# Shaping a nanobody against a bacterial PIN domain protein

The target is a PIN domain-containing protein from bacteria, and the binder is a 114-residue nanobody.

Target sequence: MSRHALVLDANILVRAVLGQRVFKLLDAHYRTTAFFAPDDAFADAAKYLPALFARRGLDWAAGANVLARLPALIQCVEESVYGEFEIQARQRIRDVRDWPVLASALALDCPVWTEDQDFFGSGVATWTTSTVTMYLTDTAK

Starting design: DVQLQESGGGLVQAGGSLRLSCAASGSIDDFNLIGWWRQAPGKEREFVARIVQNGSIALADSVKGRFTISIDSAENTLALQMNRLKPEDTAVYYCFALSDGEYWGQGTQVTVSS

All structures and outcomes here come from computation, not from experiment. Numbering runs sequentially along each chain, without an antibody numbering scheme, and residues belong to the binder unless labelled as the target's.

The starting design uses all three CDR loops and part of its framework. In CDR1, D30 meets target M1, N32 reaches target R3 and F36, and L33 rests on target L108. In CDR2, R50 hydrogen-bonds to the backbone of target L106 and A107, V52 touches target L108, Q53 engages target S2 and R3, and N54 and S56 bond to target D109.

In CDR3, F96 lies against target V81, L98 meets target F36 and L108, and E102 bonds to the backbone of target E78. Framework residues W37 and F47 contact target S80 and E84, respectively. This design is our first lead, and each variant is built on and compared with the current lead.

## 1. N32L

N32 in CDR1 hydrogen-bonds to the backbone of target R3 and touches target F36. With leucine here, the variant is a poorer predicted binder.

L32 keeps the contact with the aromatic ring, and W37 settles against target S80. Leucine's side chain cannot hydrogen-bond, however, and the lost backbone bond may outweigh the extra packing.

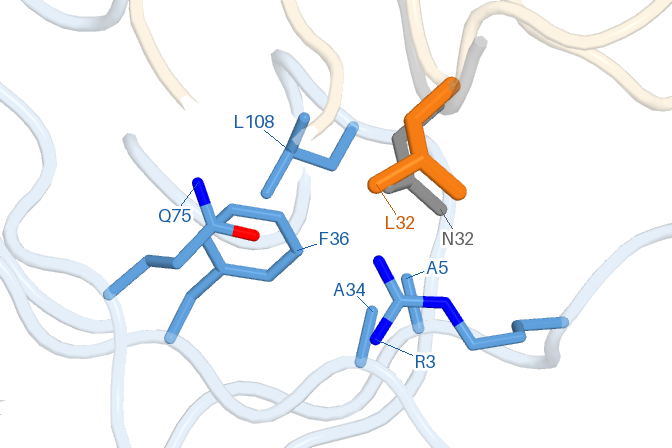
N32L near target R3, F36 and L108, with the old side chain in gray, the new one in orange and target residues in blue. Throughout, dashed lines are the polar contacts of just the one model drawn; the text follows the consensus of the predictions, so the two can differ.

## 2. L33F and S56D

L33 in CDR1 rests on target L108, while S56 in CDR2 touches and hydrogen-bonds to target D109. Substituting both makes the modelled interaction weaker.

F33 reaches target A107 as well as L108, but D56 loses the bond and puts a negative charge beside target D109. Contacts also shift elsewhere, with L98 moving from target L108 to V81. Charge repulsion is a plausible cause, though the substitutions are not tested separately.

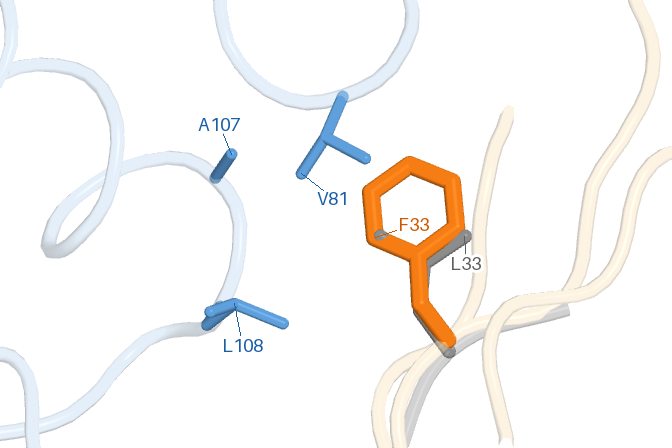
L33F with target V81, A107 and L108.

## 3. N32L and E102Q

N32 bonds to the backbone of target R3 and touches target F36, while E102 in CDR3 bonds to the backbone of target E78. The pair of substitutions brings a predicted gain and becomes the current lead.

L32 lies against target R3 and F36. Q102 hydrogen-bonds to target Q75 and the backbone of target C76, and the framework gains contact with target V81 and F85. Since N32L alone gives a predicted loss, the comparison points to E102Q. Its neutral amide can both donate and accept hydrogen bonds, which probably suits this target strand better than a carboxylate does.

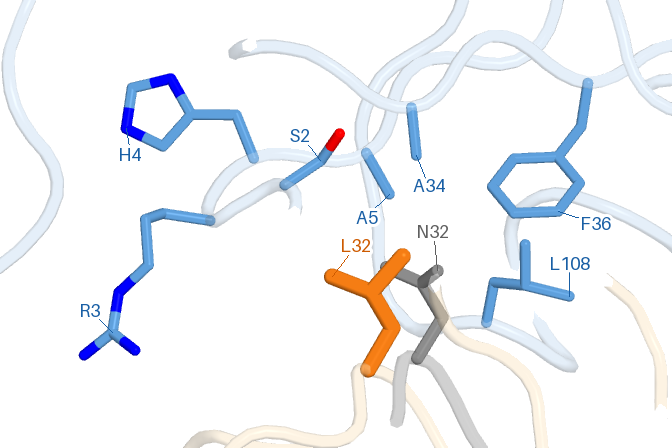
N32L among target R3, A5, A34 and F36.

## 4. Q102L

Q102 bonds to target Q75 and the backbone of target C76. Replacing it with leucine causes a large predicted loss.

The variant has no reliably modelled binding position, so its contacts cannot be read. Leucine likely gives up the amide's bonds without supplying enough in return.

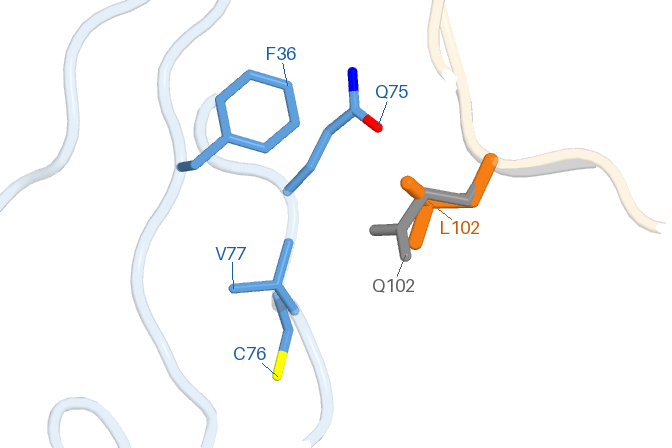
Q102L beside target F36, Q75, C76 and V77.

## 5. S99G

S99 in CDR3 hydrogen-bonds to target Q75 through its backbone. The glycine variant is a better predicted binder and takes over as the current lead.

G99 makes the same backbone bond, so the serine side chain appears dispensable. The contacts do not explain the improvement.

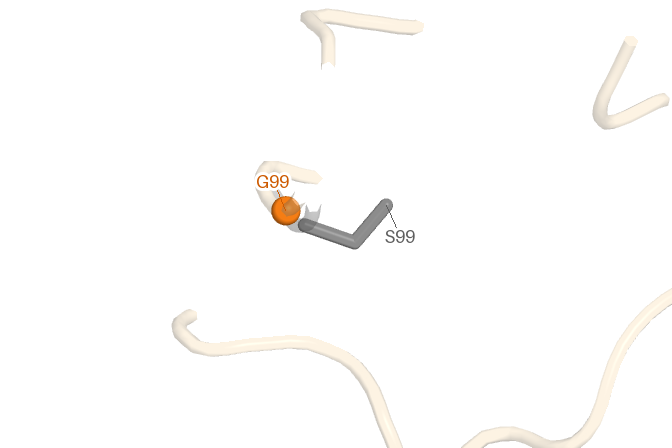
S99G in close-up, with no target residue near enough to be drawn.

## 6. S56Y

In the current lead, S56 only grazes target D109. With tyrosine in its place, the modelled interaction gets much weaker.

Y56 also makes only marginal contact with that aspartate. The ring may be hard to accommodate in CDR2, but the contacts offer no clear explanation.

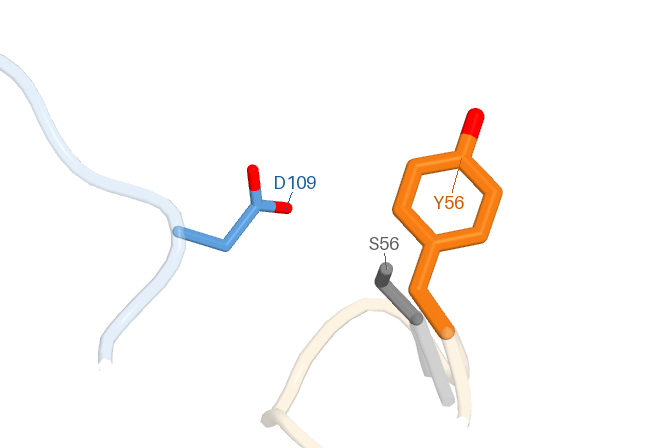
S56Y next to target D109.

## 7. V52S

V52 in CDR2 sits against target L108 and D109. Serine produces a predicted gain, and this variant becomes the current lead.

S52 gives up target L108 but stays against target D109 and now hydrogen-bonds to it. Q53 also regains a bond to the backbone of target R3. A small hydroxyl-bearing side chain is probably a better neighbour for a carboxylate than valine's methyl groups are.

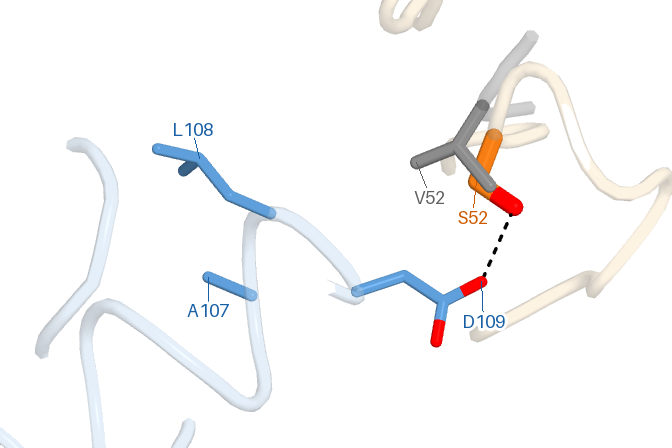
V52S with target A107, L108 and D109.

## 8. L32P and L98S

L32 touches target R3 and F36, and L98 in CDR3 touches target F36 and L108. The doubly substituted variant is a poorer predicted binder.

P32 retains only target R3, and S98 only target F36. Target R3 also loses its backbone bond with Q53 and its salt bridge with D100. Thinner coverage of the hydrophobic patch may contribute, as may proline's backbone constraint, but neither substitution can be singled out.

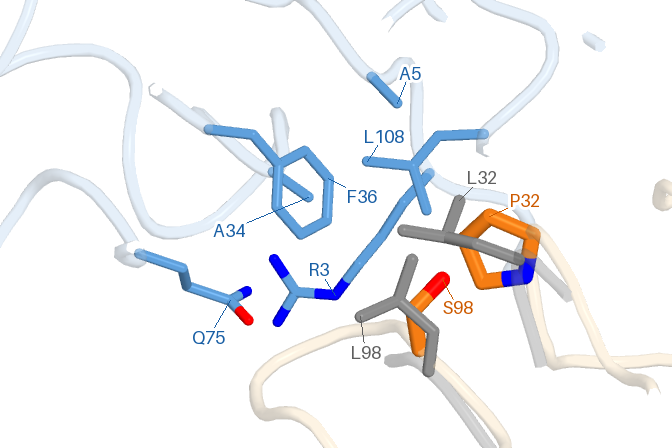
L32P and L98S around target R3, F36, Q75 and L108.

## 9. G99P

G99 makes a backbone hydrogen bond to target Q75. With proline, predicted binding is essentially unchanged, and the current lead stays.

P99 merely brushes target M1 and R3, and the D100 salt bridge disappears. The backbones of D100 and Q102 now bond to target Q75, so the loop seems to compensate by offering other partners.

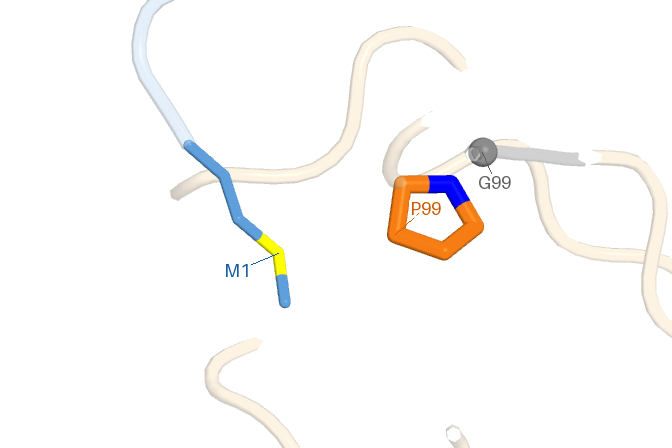
G99P near target M1.

## 10. N54S and F96P

N54 in CDR2 hydrogen-bonds to target D109, and F96 in CDR3 lies against target V81. Together, these substitutions bring a large predicted loss.

S54 preserves the bond, whereas P96 has no consistent target contact. L98 also loses target F36 and L108, and Q102 loses its bond to target Q75. This pattern suggests that proline disturbs CDR3 as well as removing an aromatic contact, although F96P is not tested alone.

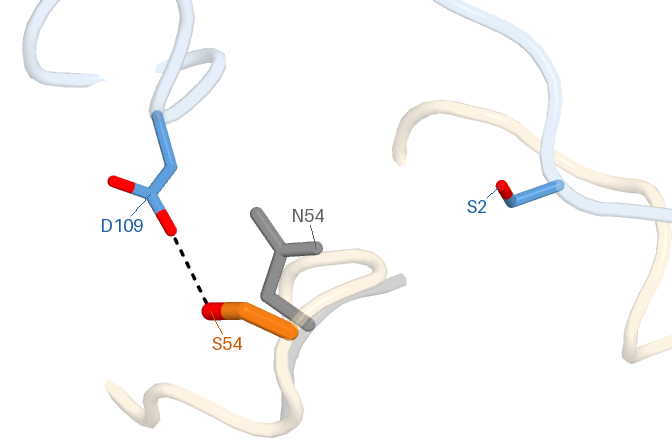
N54S with target S2 and D109.

## 11. R50Y

R50 in CDR2 hydrogen-bonds to the backbone of target L106 and A107. The tyrosine variant is a far poorer predicted binder.

No dependable arrangement of the complex emerges. Arginine's long, positively charged side chain suits the backbone carbonyls exposed at the end of a helix, and tyrosine probably cannot reproduce that fit.

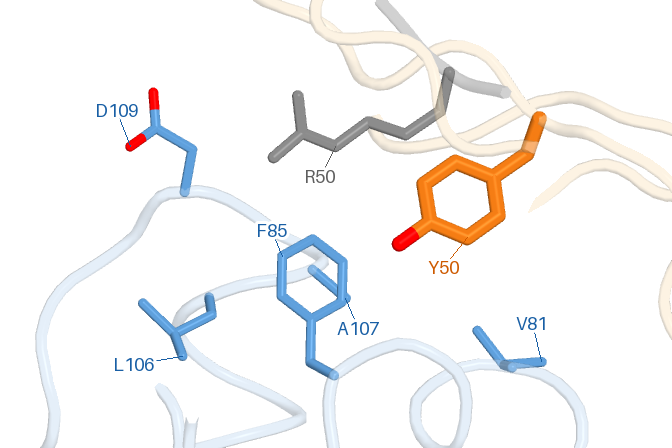
R50Y among target V81, F85, L106, A107 and D109.

## 12. R50I and S52Y

R50 bonds to the backbone of target L106 and A107, while S52 touches and bonds to target D109. With both replaced, the modelled interaction becomes much weaker.

Again, the binder cannot be placed with confidence. Isoleucine has no side-chain hydrogen-bond donor, and tyrosine may crowd the space that serine occupies. The result is consistent with a need for R50, but does not separate these effects.

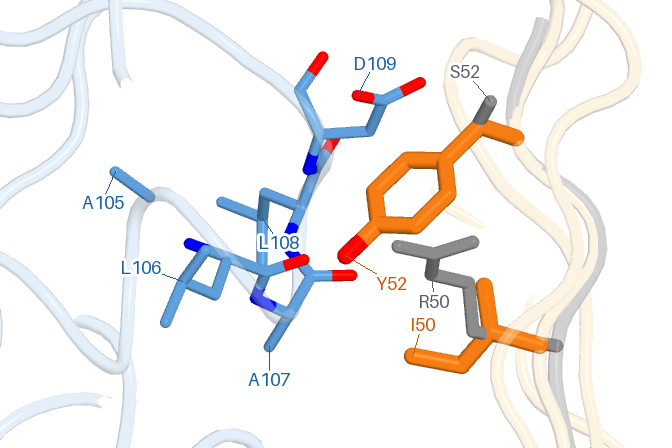
R50I and S52Y overlaid on the earlier design's pose, with target L106, A107, L108 and D109.

## 13. D29N and N54M

D29 in CDR1 grazes target M1, and N54 hydrogen-bonds to target D109. The variant shows no clear predicted gain or loss and is not carried forward.

N29 remains peripheral, and M54 only skims target D109. The bond from position 54 appears expendable, perhaps because S52 already serves that carboxylate.

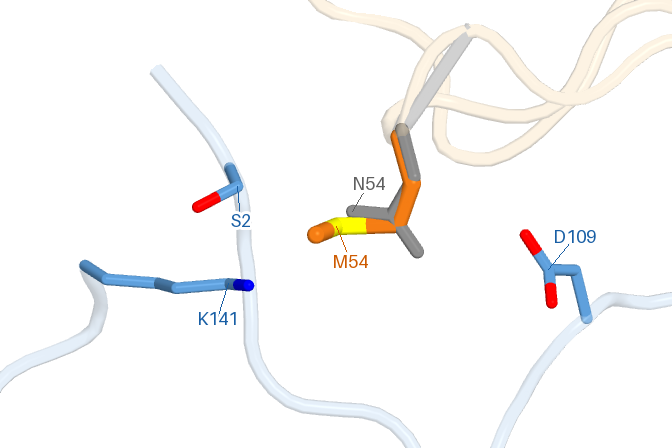
N54M near target S2, D109 and K141.

## 14. G101E

G101 in CDR3 makes only faint contact with target Q75. Glutamate leaves the modelled interaction about as strong as before, so the current lead stands.

E101 is similarly marginal, while the D100 backbone picks up a bond to target Q75. The added charge probably remains exposed to solvent.

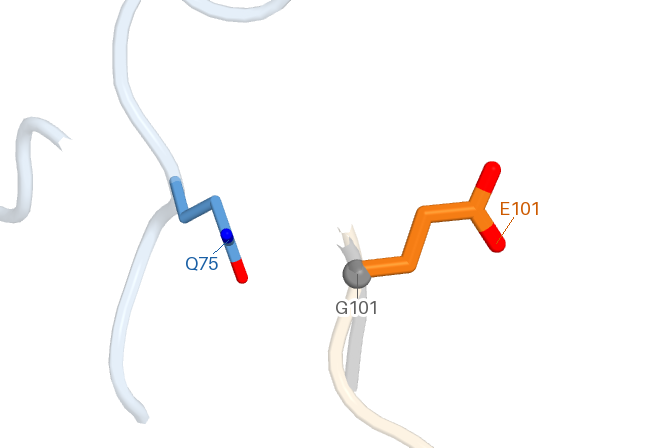
G101E beside target Q75.

## 15. D100S and Q102F

D100 forms a salt bridge with target R3, and Q102 bonds to target Q75 and the backbone of target C76. This variant is a comparable predicted binder and does not replace the current lead.

S100 bonds to target Q75 through its backbone, and F102 nestles against target F36, V77 and L108. Aromatic packing may offset the lost polar contacts in a way that leucine at 102 does not, though D100S could also contribute.

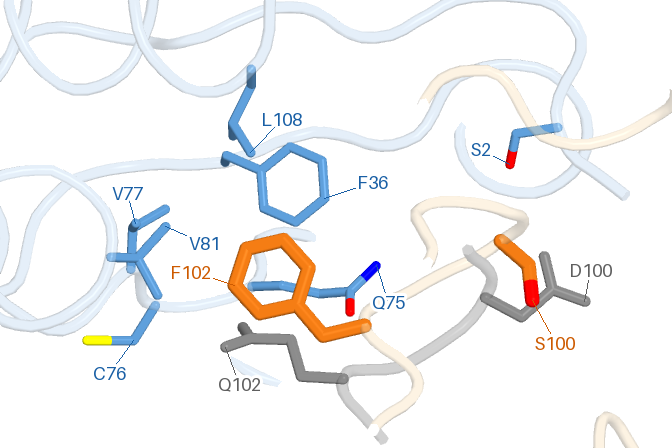
Q102F and D100S with target F36, Q75, V77 and L108.

## 16. D29W and L32I

D29 brushes target M1, while L32 lies against target R3 and F36. Predicted binding holds level after both substitutions, and neither is kept.

W29 finds no stable partner. I32 keeps leucine's contacts and adds target A5 and A34, a reminder that touching more residues need not strengthen a modelled interaction.

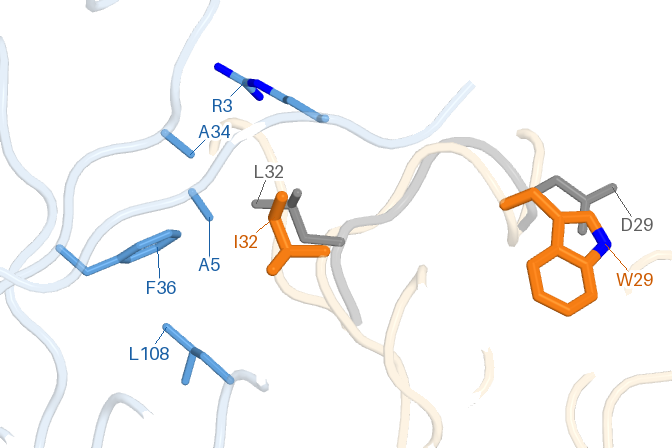
L32I and D29W with target R3, A5, A34 and F36.

## 17. L33N and D100G

L33 rests on target L108, and D100 pairs with target R3. Changing both gives a large predicted loss.

N33 still touches target L108 and bonds to the backbone of target A107 and L108, while the G100 backbone bonds to target Q75. Variants 9 and 15 tolerate losing the salt bridge, so suspicion falls on placing a polar amide against the target's leucine. Glycine might also loosen CDR3, and the two effects are not separated.

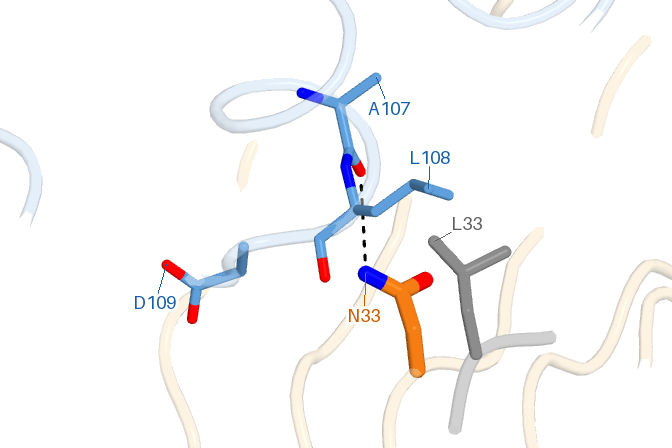
L33N beside target A107, L108 and D109.

## 18. D30E and L98T

D30 in CDR1 now only grazes target M1, and L98 contacts target F36 and L108. The modelled interaction is about the same with these substitutions, leaving the current lead in place.

E30 stays peripheral. T98 keeps target F36 and trades target L108 for a hydrogen bond to target Q75, while W104 gains contact with target V81. These exchanges may roughly balance.

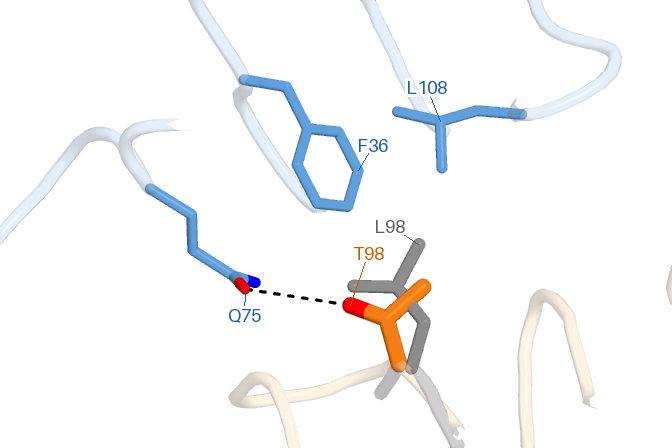
L98T with target F36, Q75 and L108.

## The final design and what the target favors

The best design overall is variant 7, carrying N32L, V52S, S99G and E102Q. It is a far better predicted binder than the start, and its interface is modelled with confidence.

Final design: DVQLQESGGGLVQAGGSLRLSCAASGSIDDFLLIGWWRQAPGKEREFVARISQNGSIALADSVKGRFTISIDSAENTLALQMNRLKPEDTAVYYCFALGDGQYWGQGTQVTVSS

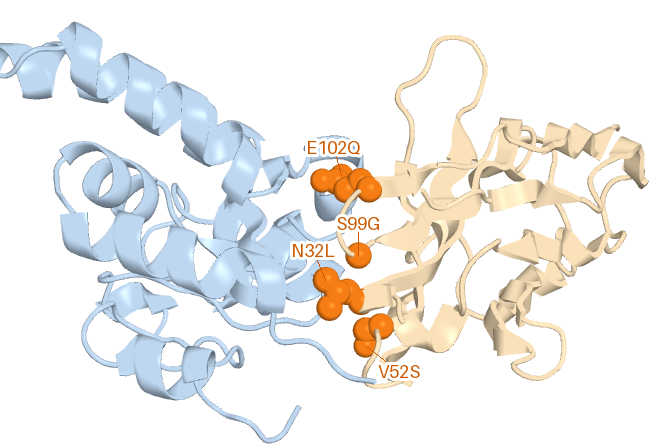
The whole final complex, with the target in pale blue, the binder in pale orange and side chains that differ from the start as orange spheres.

The predictions favor polar partners around a hydrophobic patch. Arginine at 50 serves the backbone of target L106 and A107, and a small hydrogen-bond donor at 52 suits target D109. Glutamine at 102 suits target Q75 and C76, with phenylalanine tolerated alongside D100S. Glycine is favored over serine at 99, and proline does about as well.

Nonpolar L32, L33, F96 and L98 cover target F36, V81 and L108, while framework W37 and F47 extend the interface to target S80, E84 and F85. Positions 29, 30, 54 and 101 tolerate some change, as does 98 with threonine.

The predictions argue most directly against replacing R50, or using tyrosine at 56 or leucine at 102. With less certainty, because the evidence comes from paired substitutions, they also disfavor a negative charge beside target D109, a polar side chain at 33, a bulky one at 52, and proline at 32 or 96.